Side-chain substitutions in a minibinder for ryncolin-1-like isoform X1

The target is ryncolin-1-like isoform X1 from Styela clava.

Target sequence: MMWTGNTKSFFLVNFIILQYFACESQASISLGTCHLSCNEDEAQLPSCEEGPPGPPGERGPEGPRGMMGPEGPPSTCCEDLVERHEQLEHQVQELNEWTFPRDCAAVKSHVISSGTYVIHPFKESKQGVQVYCDQETDGGGWIVIQRRLDGSEDFYRDWNDYVTGFGYTEREFWLGLETMHKISTNGLHEIRFDFITRDNEKLFAKYGQFQIAGAEDNYRITITGYSGNAGDSMEYHNNNQFSTMDQENDLDPGKNCAEEYKGGWWYNWCHHANLNGLYADITSTKGLSWYKWKNTYTPFAKFVEIKIRKSAVPDL

Starting minibinder: MFEFLLSLLDASGGKMTLQDVQDYLDDLKHYFEENFNLTSEERNELNKYLKETYKKMKEEIERRKKQ

A model of the two together, with the target as the first chain:
Amino acid sequence: MMWTGNTKSFFLVNFIILQYFACESQASISLGTCHLSCNEDEAQLPSCEEGPPGPPGERGPEGPRGMMGPEGPPSTCCEDLVERHEQLEHQVQELNEWTFPRDCAAVKSHVISSGTYVIHPFKESKQGVQVYCDQETDGGGWIVIQRRLDGSEDFYRDWNDYVTGFGYTEREFWLGLETMHKISTNGLHEIRFDFITRDNEKLFAKYGQFQIAGAEDNYRITITGYSGNAGDSMEYHNNNQFSTMDQENDLDPGKNCAEEYKGGWWYNWCHHANLNGLYADITSTKGLSWYKWKNTYTPFAKFVEIKIRKSAVPDL
Amino acid sequence: MFEFLLSLLDASGGKMTLQDVQDYLDDLKHYFEENFNLTSEERNELNKYLKETYKKMKEEIERRKKQ
């Protein structure tokens, strides 16, 4: 090679300068104080004890004057009204969740079996979205966004197909980036990756923070808070835009990663995870790879399922 | 970095190829991954910068071939 040791030294200096500049833009994921600014005085409930002169009910009986005794209303009347109001609000909320479940957790409140359901995740619209709900894994309530199990669906698709979705929720499918974006921006979400290996081992990776940006930022992924036993293969993909064979947003200088690895994904230079790759390729980096499982790109999974739900953790 | 790679192209008498540029940038990426604890954001900014540098080199190498 014509360029040797001097090249590496000069490059190191330039990279240190670039690293310093990148660090200045300062994205600290801080679990700093979520300040729960309480708290609304509950002490402001009106007191029934001090209402105006006793209510008209002072006449009940045949009593000679306003039907009730001279006392003001019983001390429990405001409490009774508050209880009835809360009860009614609860009943209306339950009816809405039964009629227009927002997600698979709401479906689970009334239907405990996994399967295909219609959910209404968008506040301004009654239009439903057909999804598969996993009601069994890790407490249930998961919206499945992708599944691989037999290679029946072609995942080497263009940008439009990845944006809108393809396949069948009872078999292999991709939910669609636009639907995933709209769901993931409505409150904090977690994402889970489930695998069954060809040796029938069950593996998972779970991330407590998941979101994808909209079309204006090419569905860029934010994915952090790893736990599980499969290893963290998505860290390499964090903050990357989505790429397909016909829309290259990857960070490999000379390759189109989606074209090379036969799927749509959040490619970097190129991947540590390739779960939309070739199902039938069980030997190369173009298959369903998850590098951090044993630090190899060798595909191992006969089943993959990716799923999201609202996180129990406050939004950061 | 473009200016540095351009000086290498000139020093090679125009013999440096796009594959040589890719190989150099691959070595660079590997060096930084091994020797620094980059955050996801820092790694992506580096990779983006190196990709932009490759595009500039590609345009220049192709421009010189048309002469």

Every structure and binding outcome described here is a computational prediction, not a measurement.

The first variant carries Gln22→Tyr in the binder's second helix, where the glutamine hydrogen-bonds to the backbone of target Gly254. For this variant, predicted affinity improves greatly. The pose shifts, and the tyrosine hydrogen-bonds to target Asp252 and Trp269 while resting against both, as well as Pro253 and Gly254. A ring with a polar tip seems to suit this patch, outweighing contacts lost by binder Leu25 and Lys51. The variant becomes the current lead.

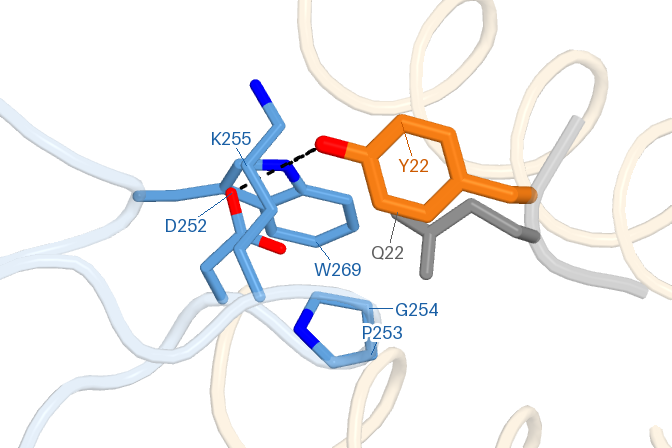
Gln22→Tyr, with the old side chain gray, the new one orange, and target Asp252, Pro253, Gly254, Lys255 and Trp269 blue. Each close-up shows one of several predicted models, with close polar atoms joined by dashes; the text goes by what most predictions agree on, which may be fewer bonds.

Tyr22→Trp + Leu50→Val changes that tyrosine and a third-helix leucine, both of which touch target Trp269. Against the current lead, the predicted advantage goes to the lead by a wide margin. The variant has no reliable pose. Tryptophan lacks tyrosine's hydroxyl and valine has less reach than leucine, so either could be responsible.

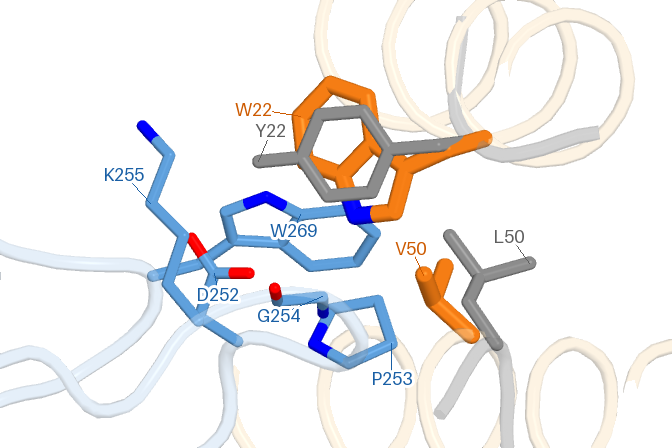
Tyr22→Trp + Leu50→Val laid onto the lead's pose, near target Asp252, Pro253 and Trp269.

Glu33→Arg + Arg43→Lys alters the second and third helices. Glu33 only grazes target Tyr236, while Arg43 lies against it and forms a salt bridge with target Glu235. Should the binder carry both substitutions, its affinity is expected to fall sharply. No dependable complex emerges to show why, though lysine may be a poor stand-in for arginine's broad, flat charged group.

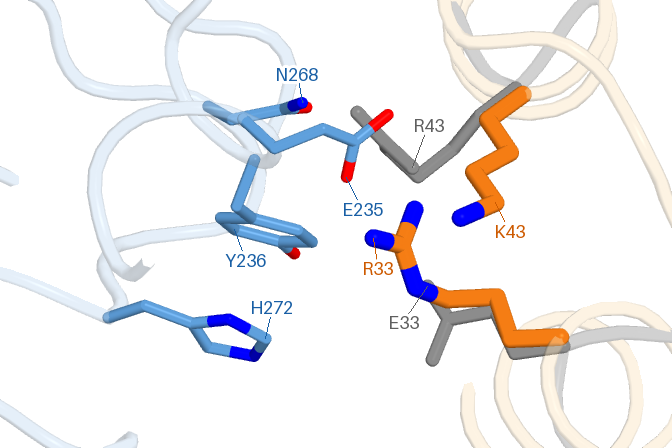
Glu33→Arg + Arg43→Lys laid onto the lead's pose, near target Glu235, Tyr236, Asn268 and His272.

In Lys29→Trp + Asn44→Ser, the outgoing second-helix lysine touches target Trp269. The third-helix asparagine touches target Leu251 and hydrogen-bonds to Asn268 and the Asn238 backbone. Predicted affinity holds about steady, and the lead stays. In a shifted pose, Trp29 meets target Leu251 and Trp269 and hydrogen-bonds to Asn268, while Ser44 makes no lasting contact. Gains and losses, here and elsewhere, may cancel.

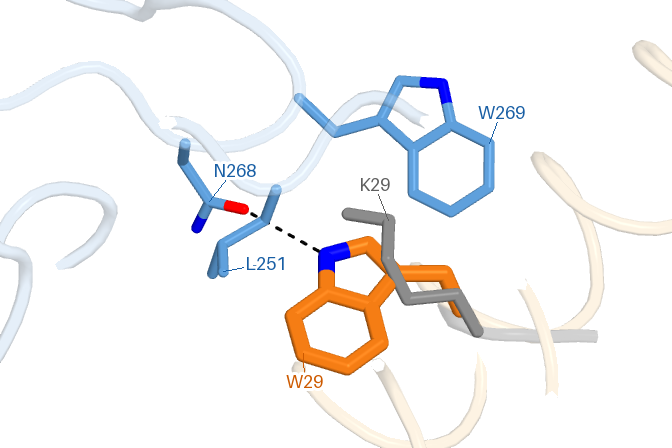
Lys29→Trp in the variant's pose, with target Leu251, Asn268 and Trp269.

Tyr24→Phe removes a hydroxyl from a second-helix residue that has no stable contact with the target. Against the current lead, predicted binding is roughly a tie, so the substitution is set aside. Phe24 reaches target Leu12 and binder Met16 reaches target Trp3, but these contacts outside the main site apparently add little.

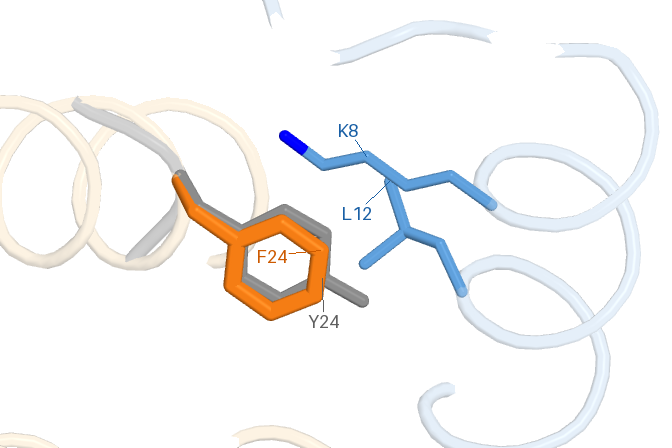
Tyr24→Phe in the variant's pose, with target Lys8 and Leu12.

Glu33→Pro + Tyr54→Glu replaces the glutamate that brushes target Tyr236 and a third-helix tyrosine that rests on target Pro253. With this pair, affinity is expected to drop steeply, and the binder cannot be placed with confidence. Proline may disrupt the second helix, or glutamate may sit poorly beside an acidic target loop. The two effects cannot be separated.

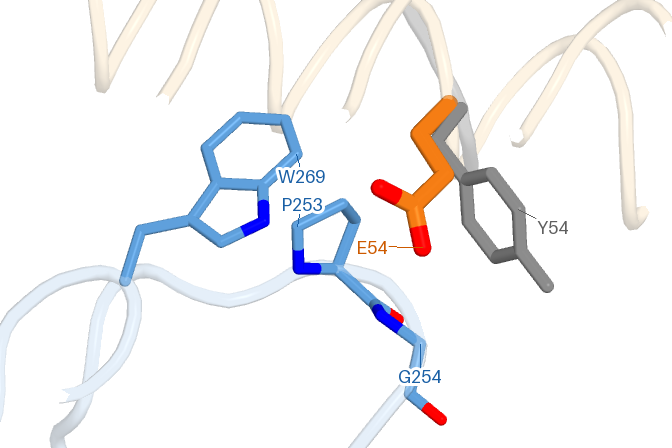
Tyr54→Glu laid onto the lead's pose, near target Pro253, Gly254 and Trp269.

Lys29→Arg + Leu50→Phe changes residues that contact target Trp269 from different helices. For this variant, modelled affinity improves. The pose shifts and both new side chains lie against Trp269, with Arg29 also hydrogen-bonding to its backbone and to target Tyr236. Arginine's extra hydrogen-bond donors, phenylalanine's larger surface or both could account for the gain. The pair joins Tyr22 in the current lead.

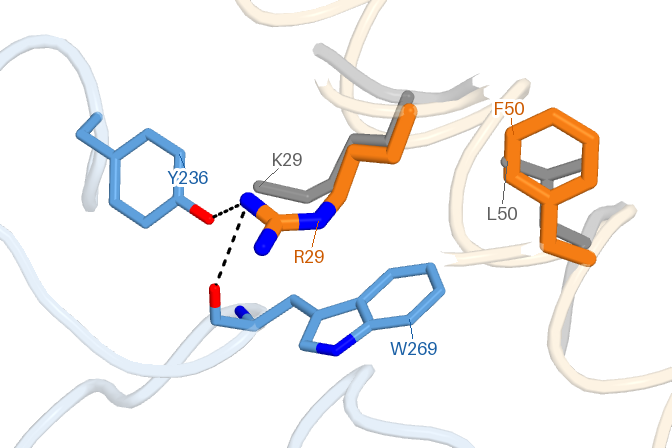
Lys29→Arg + Leu50→Phe, with target Tyr236 and Trp269.

Arg43→Met + Lys51→Tyr removes two positive charges from the third helix. Arg43 pairs with target Glu235, while Lys51 pairs with target Asp250 and runs along Leu251, Asp252 and Pro253. The predicted advantage goes to the current lead. Met43 still touches target Tyr236 and Tyr51 still lines the loop, but the salt bridges are gone, suggesting that packing alone cannot replace charge pairing here.

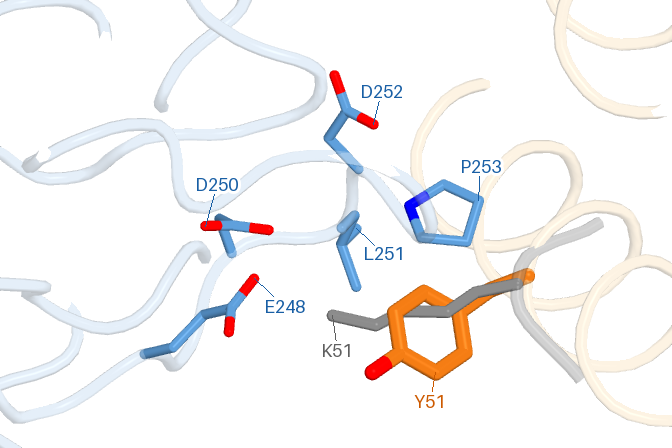
Lys51→Tyr, with target Glu248 and Asp250 through Pro253.

Tyr22→Gln restores the starting residue in place of the ring that hydrogen-bonds to target Asp252 and Trp269. Should the binder carry it, computed affinity falls. The pose shifts, and the glutamine is left bonding only to the backbone of target Gly254. Tyrosine's contacts appear to matter even with Arg29 and Phe50 present.

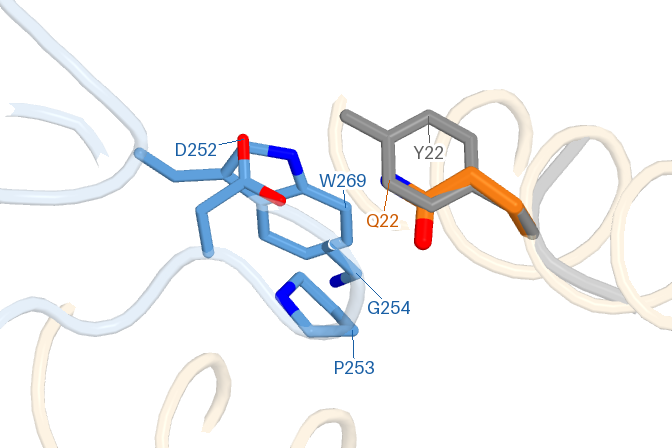
Tyr22→Gln in the variant's pose, with target Asp252, Pro253, Gly254 and Trp269.

Glu34→Asp shortens a second-helix side chain that makes no lasting contact with the target. Predicted affinity is essentially unchanged, and the lead is kept. Although the pose shifts, Asp34 finds no steady partner either, as might be expected of a swap that preserves charge outside the interface.

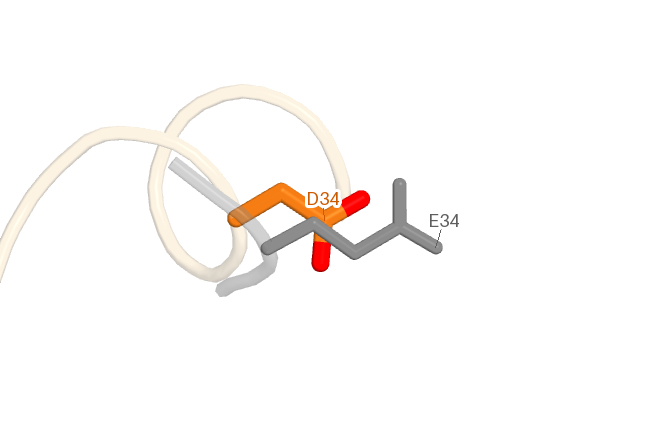
Glu34→Asp, with no target residue close enough to be drawn.

Tyr22→Gln + Tyr24→Phe replaces one tyrosine lodged against target Asp252, Pro253, Gly254 and Trp269, and another with no regular partner. In predicted binding, the current lead comes out ahead. The binder shifts, Gln22 keeps contact with target Asp252, Pro253 and Gly254, and Phe24 touches target Trp3. The likely cost is the loss of the ring at position 22 and its hold on Trp269.

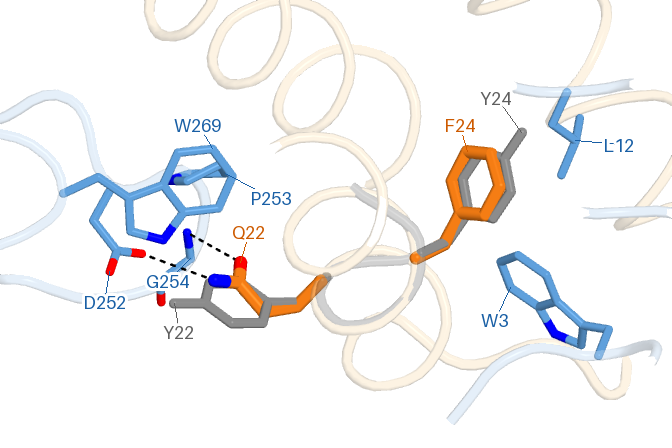
Tyr22→Gln + Tyr24→Phe in the variant's pose, with target Trp3, Leu12, Asp252 through Gly254, and Trp269.

Arg29→Asp + Leu38→Ala reverses the charge of the residue bonded to target Tyr236 and the Trp269 backbone, and trims a loop leucine with no stable target contact. With both in place, affinity is expected to fall a long way. Asp29 still touches Trp269 in the shifted pose, but the hydrogen bonds vanish and binder Asn47 loses touch with Trp269. A short, acidic side chain probably suits this spot poorly, though Ala38 could also unsettle the binder's fold.

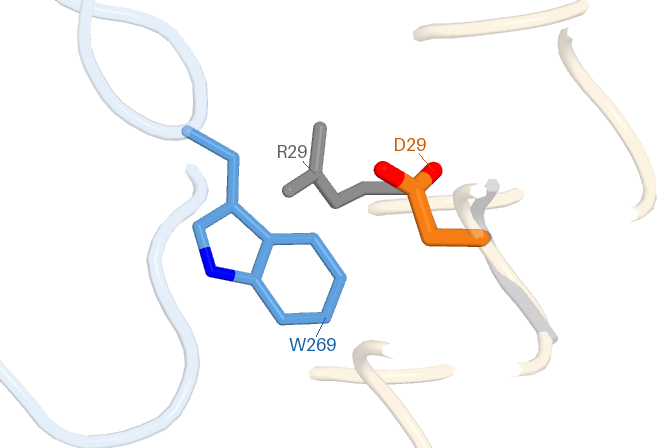
Arg29→Asp in the variant's pose, with target Trp269.

Lys51→His exchanges the lysine that forms a salt bridge with target Asp250 and lies along Leu251 through Pro253. For this variant, predicted affinity declines sharply. Histidine touches target Leu251 and Pro253 and hydrogen-bonds to the Leu251 backbone, but makes no salt bridge. Shorter and mostly neutral, it seems ill matched to this acidic loop.

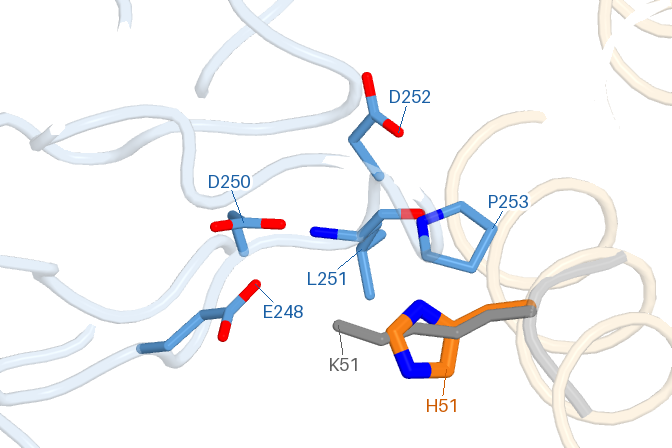
Lys51→His, with target Glu248 and Asp250 through Pro253.

Tyr24→Phe + Asn47→Phe changes the unengaged tyrosine and a third-helix asparagine that touches target Leu251 and Trp269 and hydrogen-bonds to Asn268. Against the current lead, the predicted advantage goes to the variant. The pose shifts and Phe47 nestles against those same residues, trading the hydrogen bond for a broad nonpolar face. Phe24 makes no steady contact and was neutral alone in an earlier lead, so Phe47 is the likelier contributor, though it is not tested alone. Both substitutions pass into the current lead.

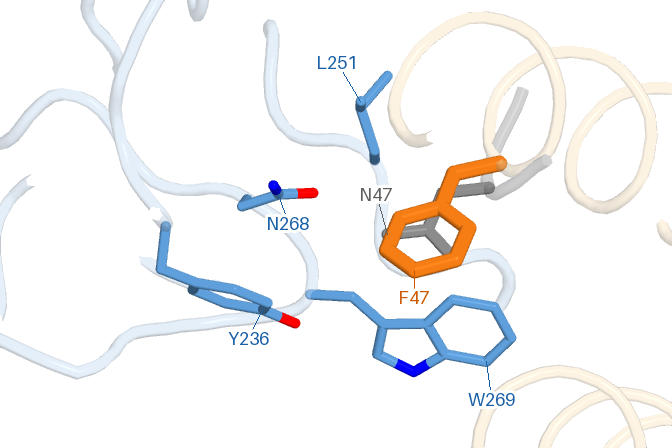
Asn47→Phe, with target Tyr236, Leu251, Asn268 and Trp269.

Lys51→Met puts an uncharged chain where lysine now forms salt bridges with target Glu248 and Asp250 and hydrogen-bonds to the Asp250 and Asp252 backbone. Should the binder carry it, modelled affinity falls steeply. The pose shifts and methionine touches only target Leu251. Because it resembles lysine in shape, the result points to the charged amino group as the feature that counts.

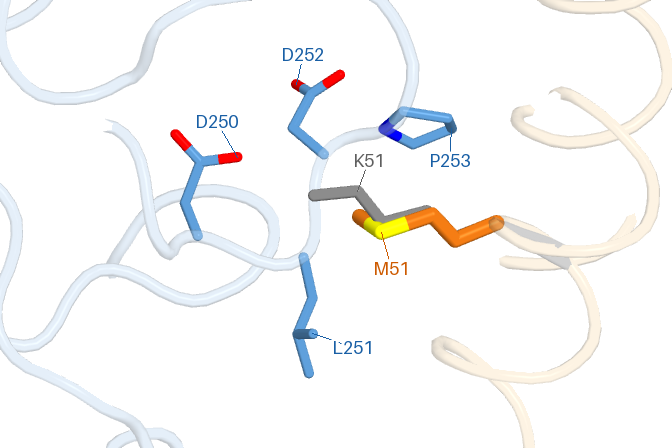
Lys51→Met in the variant's pose, with target Asp250 through Pro253.

Arg43→Leu + Asn44→Ile makes two polar neighbors hydrophobic. Arg43 engages target Glu235 and Tyr236, and Asn44 hydrogen-bonds to target Asn268 and the Asn238 backbone. For this variant, predicted affinity declines. The binder adopts a different pose, with Leu43 on target Tyr236 and Ile44 against target Asn239, Asn240 and Leu251. The lost polar contacts may have helped set its orientation.

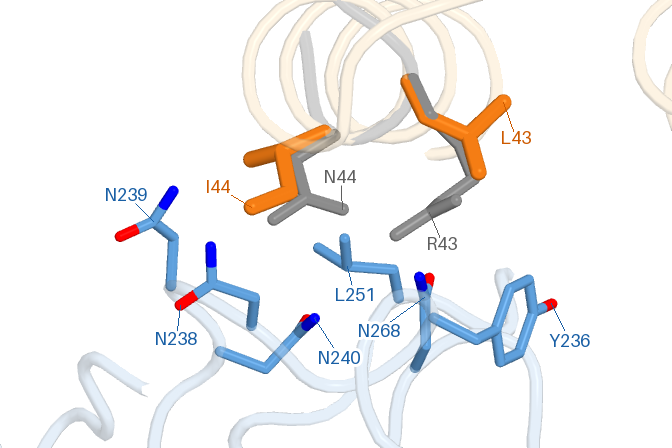
Arg43→Leu + Asn44→Ile in the variant's pose, with target Tyr236, Asn238 through Asn240, Leu251 and Asn268.

Tyr22→Ile + Phe47→Ile replaces two rings bordering target Trp269, the first also bonded to Asp252 and the second resting on Leu251 and Asn268. Predicted binding strongly favors the current lead, and the variant has no trustworthy pose. Branched isoleucine may be unable to mimic a flat ring at one or both positions.

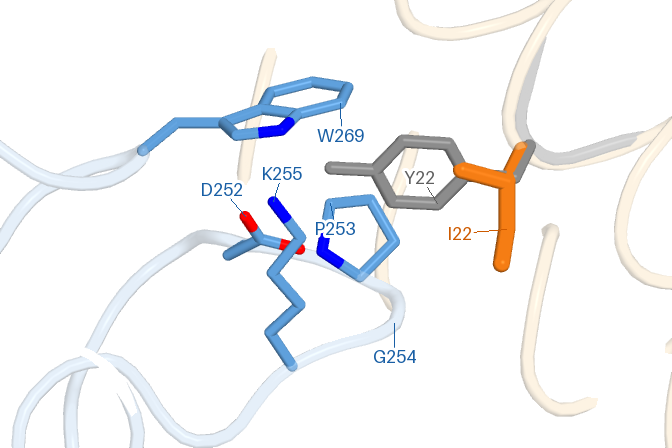
Tyr22→Ile laid onto the lead's pose, near target Asp252 through Lys255 and Trp269.

The best design of the series carries Gln22→Tyr + Tyr24→Phe + Lys29→Arg + Asn47→Phe + Leu50→Phe. Its interface is modelled with confidence, and it is predicted to bind far better than the starting minibinder.

Its sequence: MFEFLLSLLDASGGKMTLQDVYDFLDDLRHYFEENFNLTSEERNELFKYFKETYKKMKEEIERRKKQ

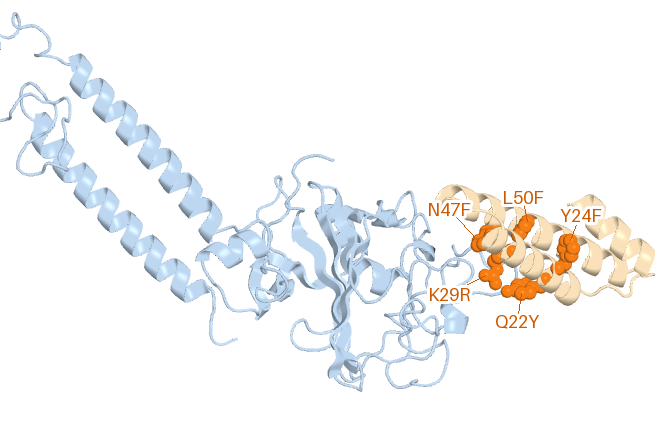
The whole final complex, with the target pale blue, the binder pale orange and the side chains that differ from the start as orange spheres.

The predictions favor a binder that surrounds target Trp269 with large side chains. Binder position 22 does best with tyrosine, which combines ring packing with hydrogen bonds to target Asp252 and Trp269. Phenylalanines at 47 and 50 and arginine at 29 complete the cluster, although each arrived as half of a pair, and binder Tyr54 covers target Pro253 and Gly254. Positions 24 and 34 tolerate the conservative changes tried.

Around that cluster, the predictions favor polar partners: above all lysine at 51 for target Glu248 and Asp250, and, on evidence from paired substitutions, arginine at 43 for target Glu235 and asparagine at 44 for target Asn238 and Asn268. They argue against removing the charge at 51 or the tyrosine at 22 and, less directly, against acidic residues at 29 or 54, proline within the second helix, small branched residues in the aromatic cluster, and a hydrophobic pair at 43 and 44.